# Fitting a minibinder to the charged surface of bL17

The target here, bL17, is a protein of the bacterial large ribosomal subunit. Its binding site poses an awkward chemical problem: patches of nonpolar side chains lie among flexible, positively charged lysines and arginines. A binder has to cover the greasy parts while leaving those charges in water or giving them polar partners.

Target sequence: MRHQKKKVTLDRKKAPREALLKNLTASVILYEKVKTTRAKAKAVQPLVEKMITLGKKGTLTARRELLSFLPTENPVKKIMEDLGKRYAGRTGGYTRIIKLGTRQGDAAEMVTIELV

Starting minibinder, 75 residues: DEDEDEDENAPVSFPEYLRLFLNALDALAEAESDEDFDAIFDRIFEKKRFQRMARQQGFTKAALYELLLEYLAEQ

Folding the sequences together gives this model.
Amino acid sequence: MRHQKKKVTLDRKKAPREALLKNLTASVILYEKVKTTRAKAKAVQPLVEKMITLGKKGTLTARRELLSFLPTENPVKKIMEDLGKRYAGRTGGYTRIIKLGTRQGDAAEMVTIELV
Amino acid sequence: DEDEDEDENAPVSFPEYLRLFLNALDALAEAESDEDFDAIFDRIFEKKRFQRMARQQGFTKAALYELLLEYLAEQ
Repeated sequence: MRHQKKKVTLDRKKAPREALLKNLTASVILYEKVKTTRAKAKAVQPLVEKMITLGKKGTLTARRELLSFLPTENPVKKIMEDLGKRYAGRTGGYTRIIKLGTRQGDAAEMVTIELV
Repeated sequence: DEDEDEDENAPVSFPEYLRLFLNALDALAEAESDEDFDAIFDRIFEKKRFQRMARQQGFTKAALYELLLEYLAEQ
């Protein structure tokens, strides 16, 4: 399964992983189509979908929750003012993942995650 | 991180999903062998909050294992 790997104790702070996922989520909302690795897309997909569901509620509480998470106001505005309305008639499945093939460097499987 | 009386049917919020996912990655990143990795994953998956999150997202135990492993292998 996995190779015998050199023991490496990395200073793995939660903040770098958290920032990556938050920024990627914001990018998917803003640009609606983003290339990334399969693992990151699968990790982010529930975040994007839950945020769109929250935007469909359209409440002040929903807006505040989004503002506390997302790094800037623009994706929050888009969720509340556009995406919530755009997906009002759909009960889920607001995103899809499309395979693009393997990246050369680390052999990571690349995909596009996009809004439906 | 608060352990309250949980409604099995209540949706997992996106901050809770993120917290659970990141905590799992942090714990698994400390694994020193394949056996250690598998043991850590099994302990995480036994937690009620984690099982509820997995169920609601449609993750099987195997699918979630592969996702976390694949994510960490990219670093």

All structures and binding effects described here are predicted by computation, and none is an experimental finding. Each step makes one or two changes to the parent sequence, meaning the best design up to that point.

At the start, the binder's helix 1 lays F14, Y17, L18, F21 and L22 against the target's helices. Helix 4 brings L67, E70, Y71 and E74 to the target stretch from T37 to A43.

## Helix 1 and the loop before it

Step 1 makes the changes V12Y and S13Q in the loop leading into helix 1. From the prediction, it seems that this variant binds far less strongly than the parent sequence. In the parent, the V12 backbone hydrogen-bonds to target K50, and S13 grazes target K50 and E65. The variant cannot be placed reliably on the target. Larger side chains may crowd the loop, but the two changes cannot be separated.

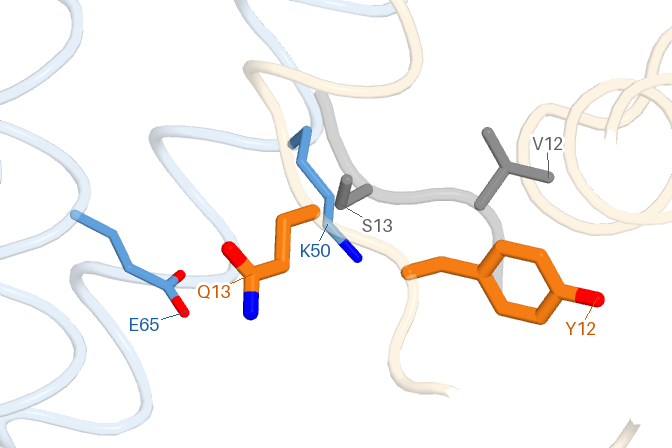
V12Y and S13Q beside target K50 and E65, with old side chains in gray, new ones in orange and target residues in blue. Here and below, any dashes link polar atoms that lie close in one sampled model; the description keeps to bonds found in a majority of the models.

Step 2 pairs F14I with Q75W. Versus the parent sequence, this variant is predicted to be much the weaker binder. Binder F14 rests in a largely nonpolar patch formed by target K50, M51, L54, E65, L66 and F69, while the terminal Q75 only brushes target R17. No dependable bound arrangement emerges for the variant. Isoleucine branches close to the backbone and may fit the patch poorly, though the tryptophan could also contribute.

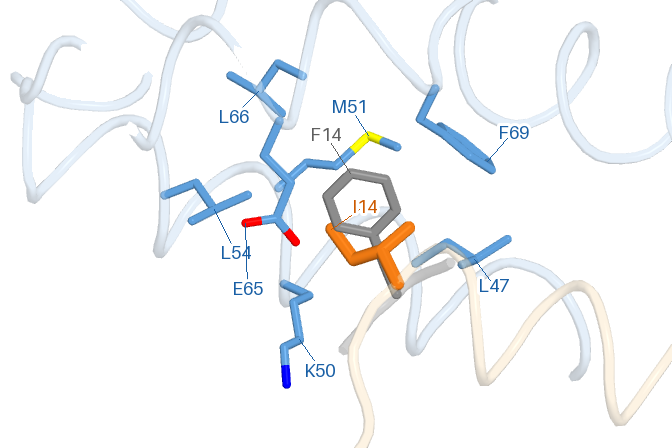
F14I among target L47, K50, M51, L54, E65, L66 and F69.

Step 3 combines F14P and A29Y. Were the binder to take on both, the expected result would be a large loss of binding. Proline removes the aromatic ring from that same patch and constrains the backbone. Tyrosine adds bulk where binder A29 just reaches target R12 and R17. Either could be disruptive, and the variant's position is too uncertain to say which.

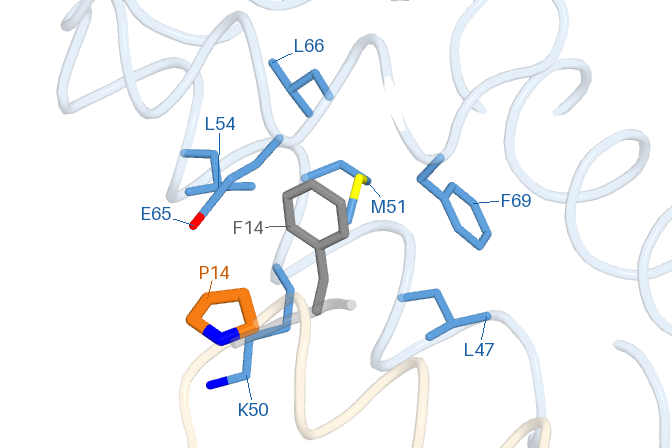
F14P at the target patch that includes M51, L54, L66 and F69.

## The contact faces of helices 4 and 1

Step 4 tries L67F alone, in helix 4. In this binder, the change sharply reduces predicted binding. The leucine sits against target A39 and K42, and with phenylalanine there is no convincing bound structure. Alanine's small side chain lets a neighboring helix come close, so there may be too little room for a rigid ring.

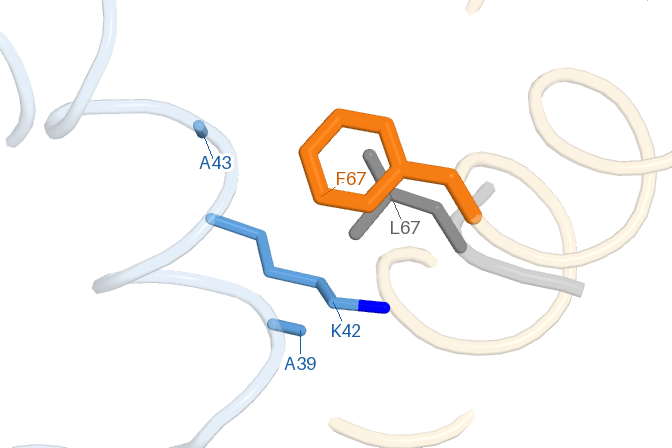
L67F next to target A39, K42 and A43.

Step 5 introduces P15N near the start of helix 1. The variant's computed affinity for the target increases greatly. Proline makes only glancing contact with target E65, whereas asparagine hydrogen-bonds to target K22 and to the backbone of target S68. Its amide can both accept and donate hydrogen bonds, which probably suits a spot between a lysine and an exposed backbone.

The binder also shifts. Its F14 takes over contact with target L47 from L18, which now meets target E18, and its D26 gains a salt bridge to target K14. Binder V12 loses its bond to target K50, and binder Y17 leaves target P46. P15N joins the parent sequence.

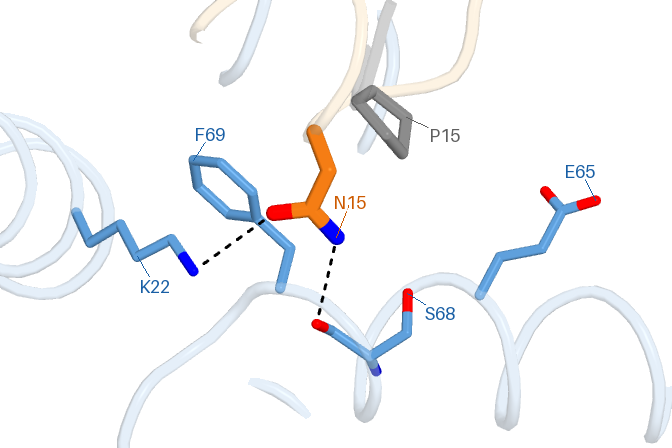
P15N with target K22, E65, S68 and F69.

Step 6 makes N15Q and D26W. The binder bearing them is predicted to engage the target far less tightly than the parent sequence does. Glutamine keeps the amide but holds it one carbon farther out, which may spoil the hydrogen bonds at position 15. Tryptophan removes the charge that pairs binder D26 with target K14 and R17. With no trustworthy structure for the variant, both remain suspects.

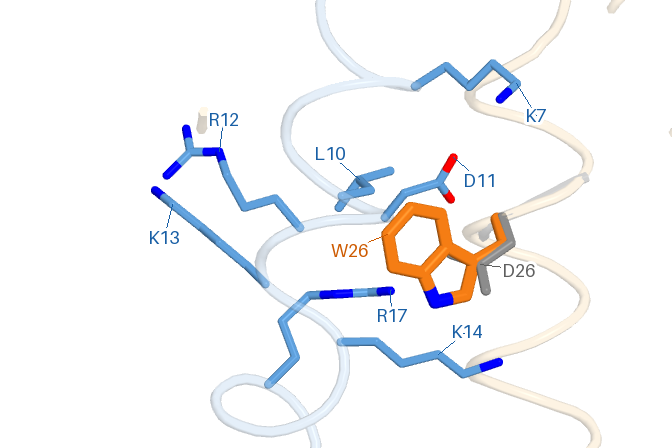
D26W laid onto the parent's pose, near target residues including R12, K13, K14 and R17.

Step 7 brings together E30W and Y71L. It seems from the modelling that this variant binds much less strongly than the parent sequence. Binder Y71 lies against target L21, A39 and K40, and leucine no longer reaches L21. Position 30 has no lasting contact before or after. The binder shifts, recovering some of its starting contacts but losing the N15 hydrogen bonds. The tyrosine may help hold the binder's orientation, although E30W cannot be excluded.

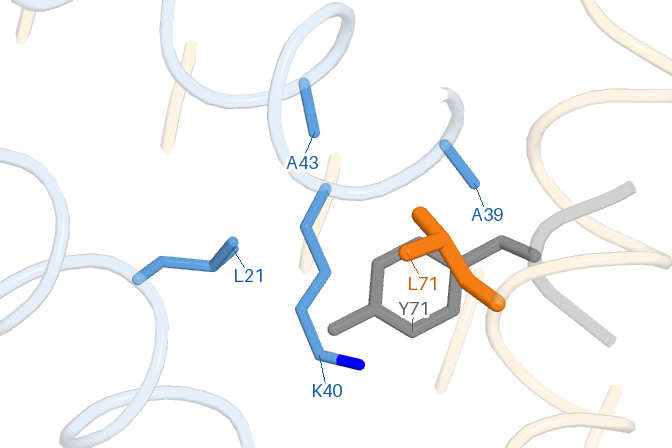
Y71L beside target L21, A39, K40 and A43.

Step 8 tests Y71M with A73W. Versus the parent sequence, the variant is expected to be the weaker binder by a wide margin. Methionine, like leucine, keeps target A39 and K40 but misses L21. The new tryptophan reaches target K6, and binder D34 meets target H3. Meanwhile, binder E70 loses its packing against target R38 and A39, and binder Q57 leaves target K50. This again suggests a role for the ring at 71, but both replacements come with a tryptophan elsewhere.

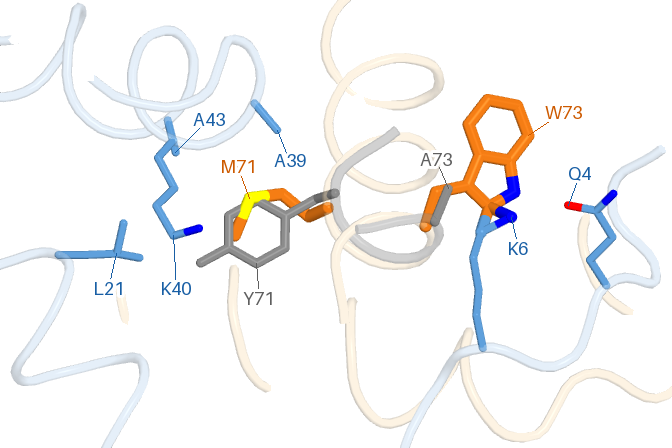
Y71M and A73W with target Q4, K6, L21, A39, K40 and A43.

Step 9 changes two neighbors in helix 1, with L28I and A29L. Were the binder to adopt them, predicted binding would fall steeply. In the parent, L28 has no consistent contact and A29 only skims target L10, so the contacts do not explain the loss. The variant has no well-defined placement, and disturbed packing within the binder is one possible cause.

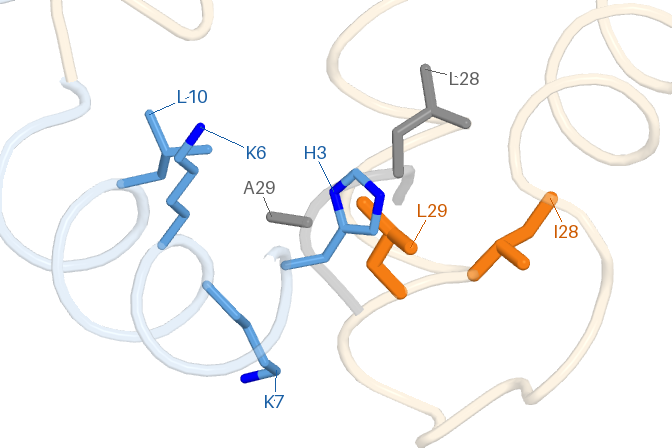
L28I and A29L laid onto the parent's pose, near target H3, K6, K7 and L10.

Step 10 returns to helix 4 with L67S. In this binder, serine greatly reduces modelled binding. It gives up leucine's contact with target A39 and scarcely reaches K42, while binder F21 loses touch with target L21. Since both the small polar serine and the larger phenylalanine fare badly, position 67 appears to need a nonpolar side chain of about leucine's size and shape.

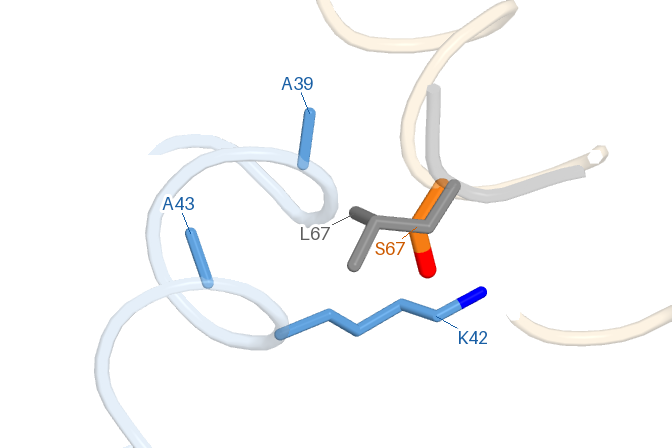
L67S next to target A39, K42 and A43.

## Helices 3 and 4

Step 11 combines Q57Y in helix 3 with Y65R in helix 4. The variant's predicted affinity for the target increases. Tyrosine at 57 lies against target P46 and K50, as glutamine does, and position 65 stays out of steady contact. Some packing is lost, between binder F14, L18 and F21 and target L66, E18 and L21, respectively.

The contacts therefore offer no obvious explanation. An aromatic ring may cover the proline and the lysine's hydrocarbon stem better than glutamine can, but neither change is tested alone. Both are carried forward alongside P15N.

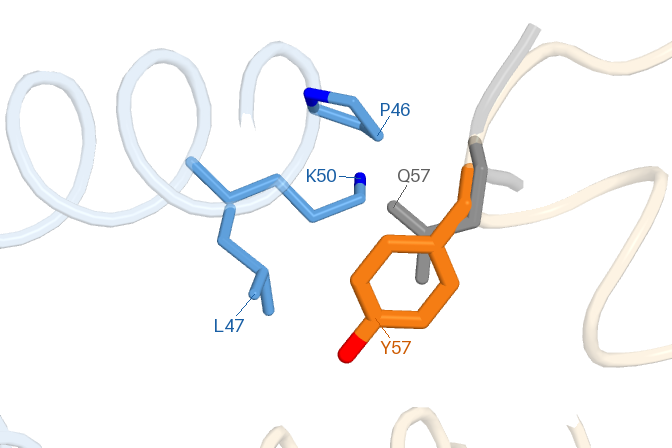
Q57Y against target P46, L47 and K50.

Step 12 shortens an acidic side chain with E70D. The binder bearing it is modelled to engage the target about as tightly as the parent sequence does. Aspartate keeps the salt bridge to target R38. It loses the packing against target R38 and A39, but also avoids the nearby negative charge of target E109. These effects may cancel, or each may be small. The parent keeps E70.

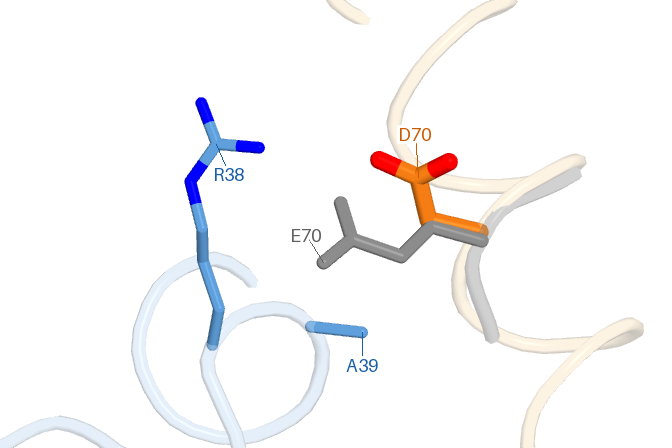
E70D beside target R38 and A39.

## The nonpolar patch around binder position 14

Step 13 makes F14L together with D34E in helix 2. In the prediction, this variant seems to bind about as strongly as the parent sequence. Leucine retains contact with target L47, K50, M51, E65 and F69, loses L54, and adds a backbone hydrogen bond to E65. Position 34 has no regular partner in either form.

Elsewhere, binder N15 gains a hydrogen bond to target S68 and contact with target F69, and binder E70 pairs with target K42. The backbone bond from binder Q56 to target K50 disappears. Neither change is kept.

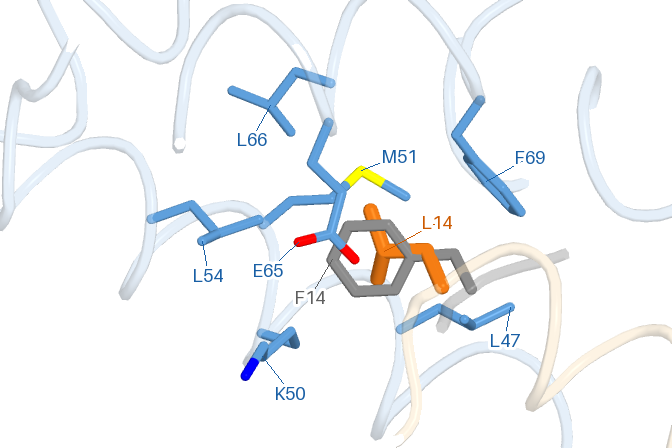
F14L, from the paired variant, among target L47, K50, M51, L54, E65, L66 and F69.

Step 14 takes F14L by itself. Versus the parent sequence, this is predicted to be about an equally good binder. Here leucine keeps all of phenylalanine's partners, including target L54, and again bonds through its backbone to target E65. The gains at binder N15 and the loss at Q56 recur.

The patch apparently does not require an aromatic ring. Isoleucine and proline may have the less suitable shapes, though their companion changes leave that open. F14 stays in the parent.

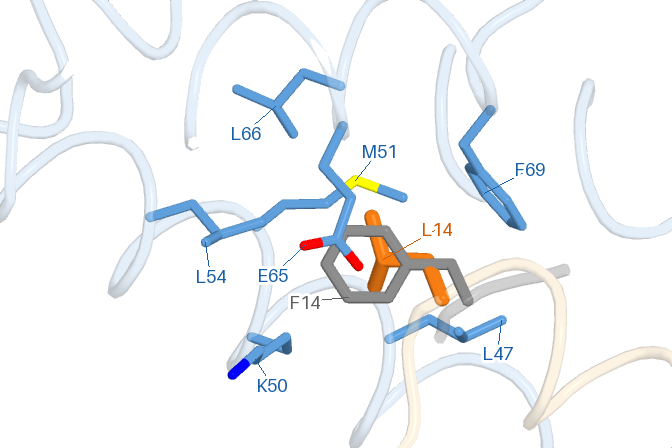
F14L alone at the target patch that includes L47, M51, L54 and F69.

## Across the rim and center of the interface

Step 15 pairs A29I with E70S. Were the binder to take on these changes, the expected result would be essentially no change in binding. Alanine at 29 only grazes target K5, while isoleucine settles against target L10. Serine at 70 gives up the salt bridge to target R38. Binder E74 also loses its bridge to target K40, but gains packing against target A39 and a hydrogen bond to its backbone. Either the new contacts compensate, or these charge pairs contribute little in competition with water. The parent is unchanged.

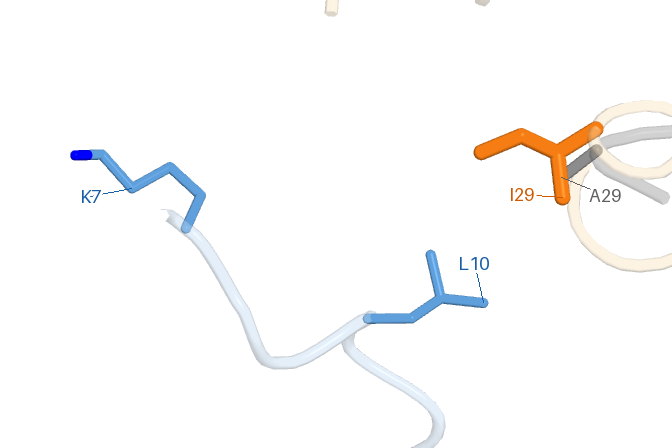
A29I near target K7 and L10.

Step 16 places Q56W in helix 3. In this binder, the change does not appreciably alter predicted binding. The backbone hydrogen bond to target K50 survives, and the tryptophan now rests against that lysine too. Binder F14, L18 and Y57 pick up target L66, E18 and L47, respectively. More contact need not mean a better interface, and Q56 is retained.

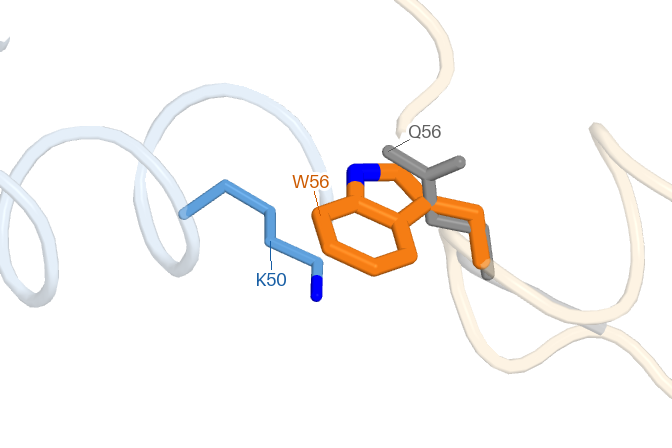
Q56W beside target K50.

Step 17 adds a hydroxyl to helix 1 with F21Y. The variant's computed affinity for the target decreases. Either ring sits against target A43, but in the variant binder Y71 loses its contact with target L21. A hydroxyl is costly to bury without a partner, and here it may also nudge Y71 aside. The parent keeps phenylalanine.

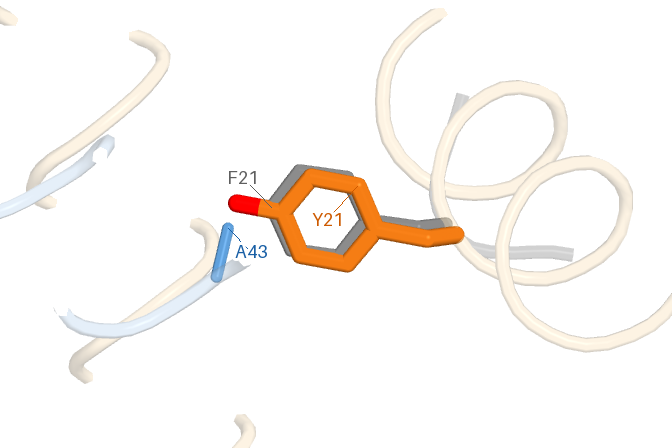
F21Y against target A43.

Step 18 introduces P11E in the opening loop and L69K in helix 4. The binder bearing both is expected to engage the target about as tightly as the parent sequence does. Neither position makes a persistent contact before or after, so the new charges probably remain in water. Neither change is carried forward.

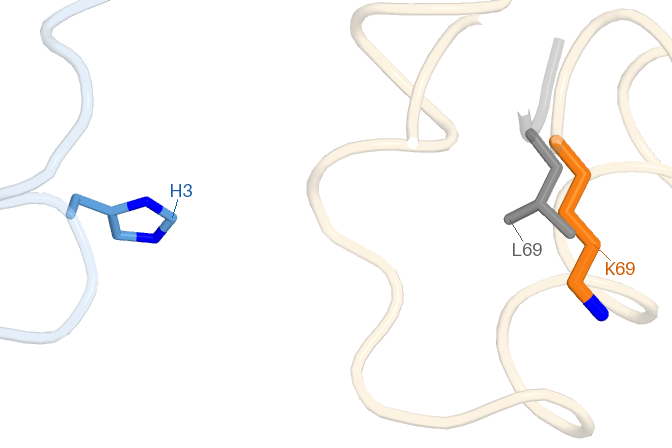
L69K shown with target H3.

Step 19 tries L18I in helix 1. It seems, by prediction, that this variant binds about as strongly as the parent sequence. Isoleucine keeps target L21 and F69 and trades target K22 for E18, while binder Y71 gains contact with target A43. Preserving the nonpolar partners is probably enough to accommodate the different branching. The parent retains L18.

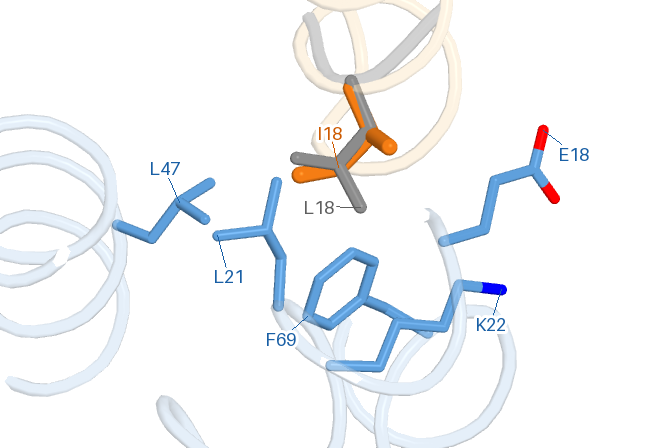
L18I among target E18, L21, K22, L47 and F69.

## What bL17 wants from a binder

The best design overall carries P15N, Q57Y and Y65R. It is predicted to bind far more strongly than the starting design, and its interface is modelled with confidence.

Final sequence: DEDEDEDENAPVSFNEYLRLFLNALDALAEAESDEDFDAIFDRIFEKKRFQRMARQYGFTKAALRELLLEYLAEQ

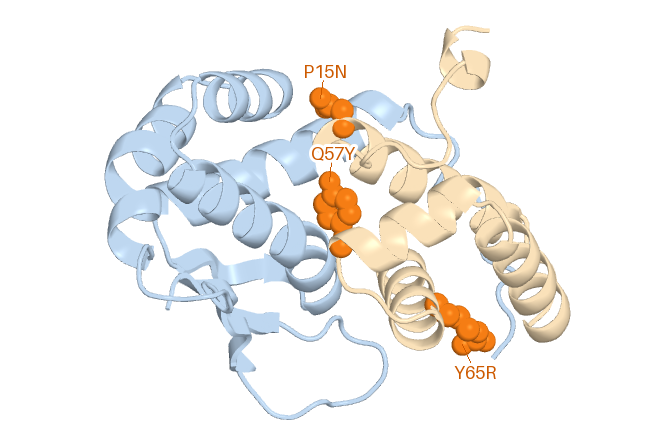
The whole final complex, with the target in pale blue, the binder in pale orange and the side chains that differ from the start as orange spheres.

The predictions favor a nonpolar face on helix 1: phenylalanine or leucine at binder position 14, leucine or isoleucine at 18, and phenylalanine in preference to tyrosine at 21. Beside that face, asparagine at 15 gives the clearest gain, with hydrogen bonds to target K22 and the S68 backbone. Binder Y17, L22, N23 and D26 complete this side of the interface, though none is tested alone.

On helix 4, the predictions favor leucine at 67 and, less certainly, tyrosine at 71. Tyrosine at 57 in helix 3, over target P46 and K50, is favored in combination with arginine at 65. Despite the target's positive charge, the acid at binder position 70 looks negotiable, since aspartate is tolerated, as is serine alongside A29I.

The changes to avoid, by these predictions, are a much smaller or a bulkier side chain at 67 and a hydroxyl on the ring at 21. Paired changes also counsel caution with proline or isoleucine at 14, with disturbing N15 and D26 together, and with reshaping positions 12 and 13 or 28 and 29, however lightly those touch the target.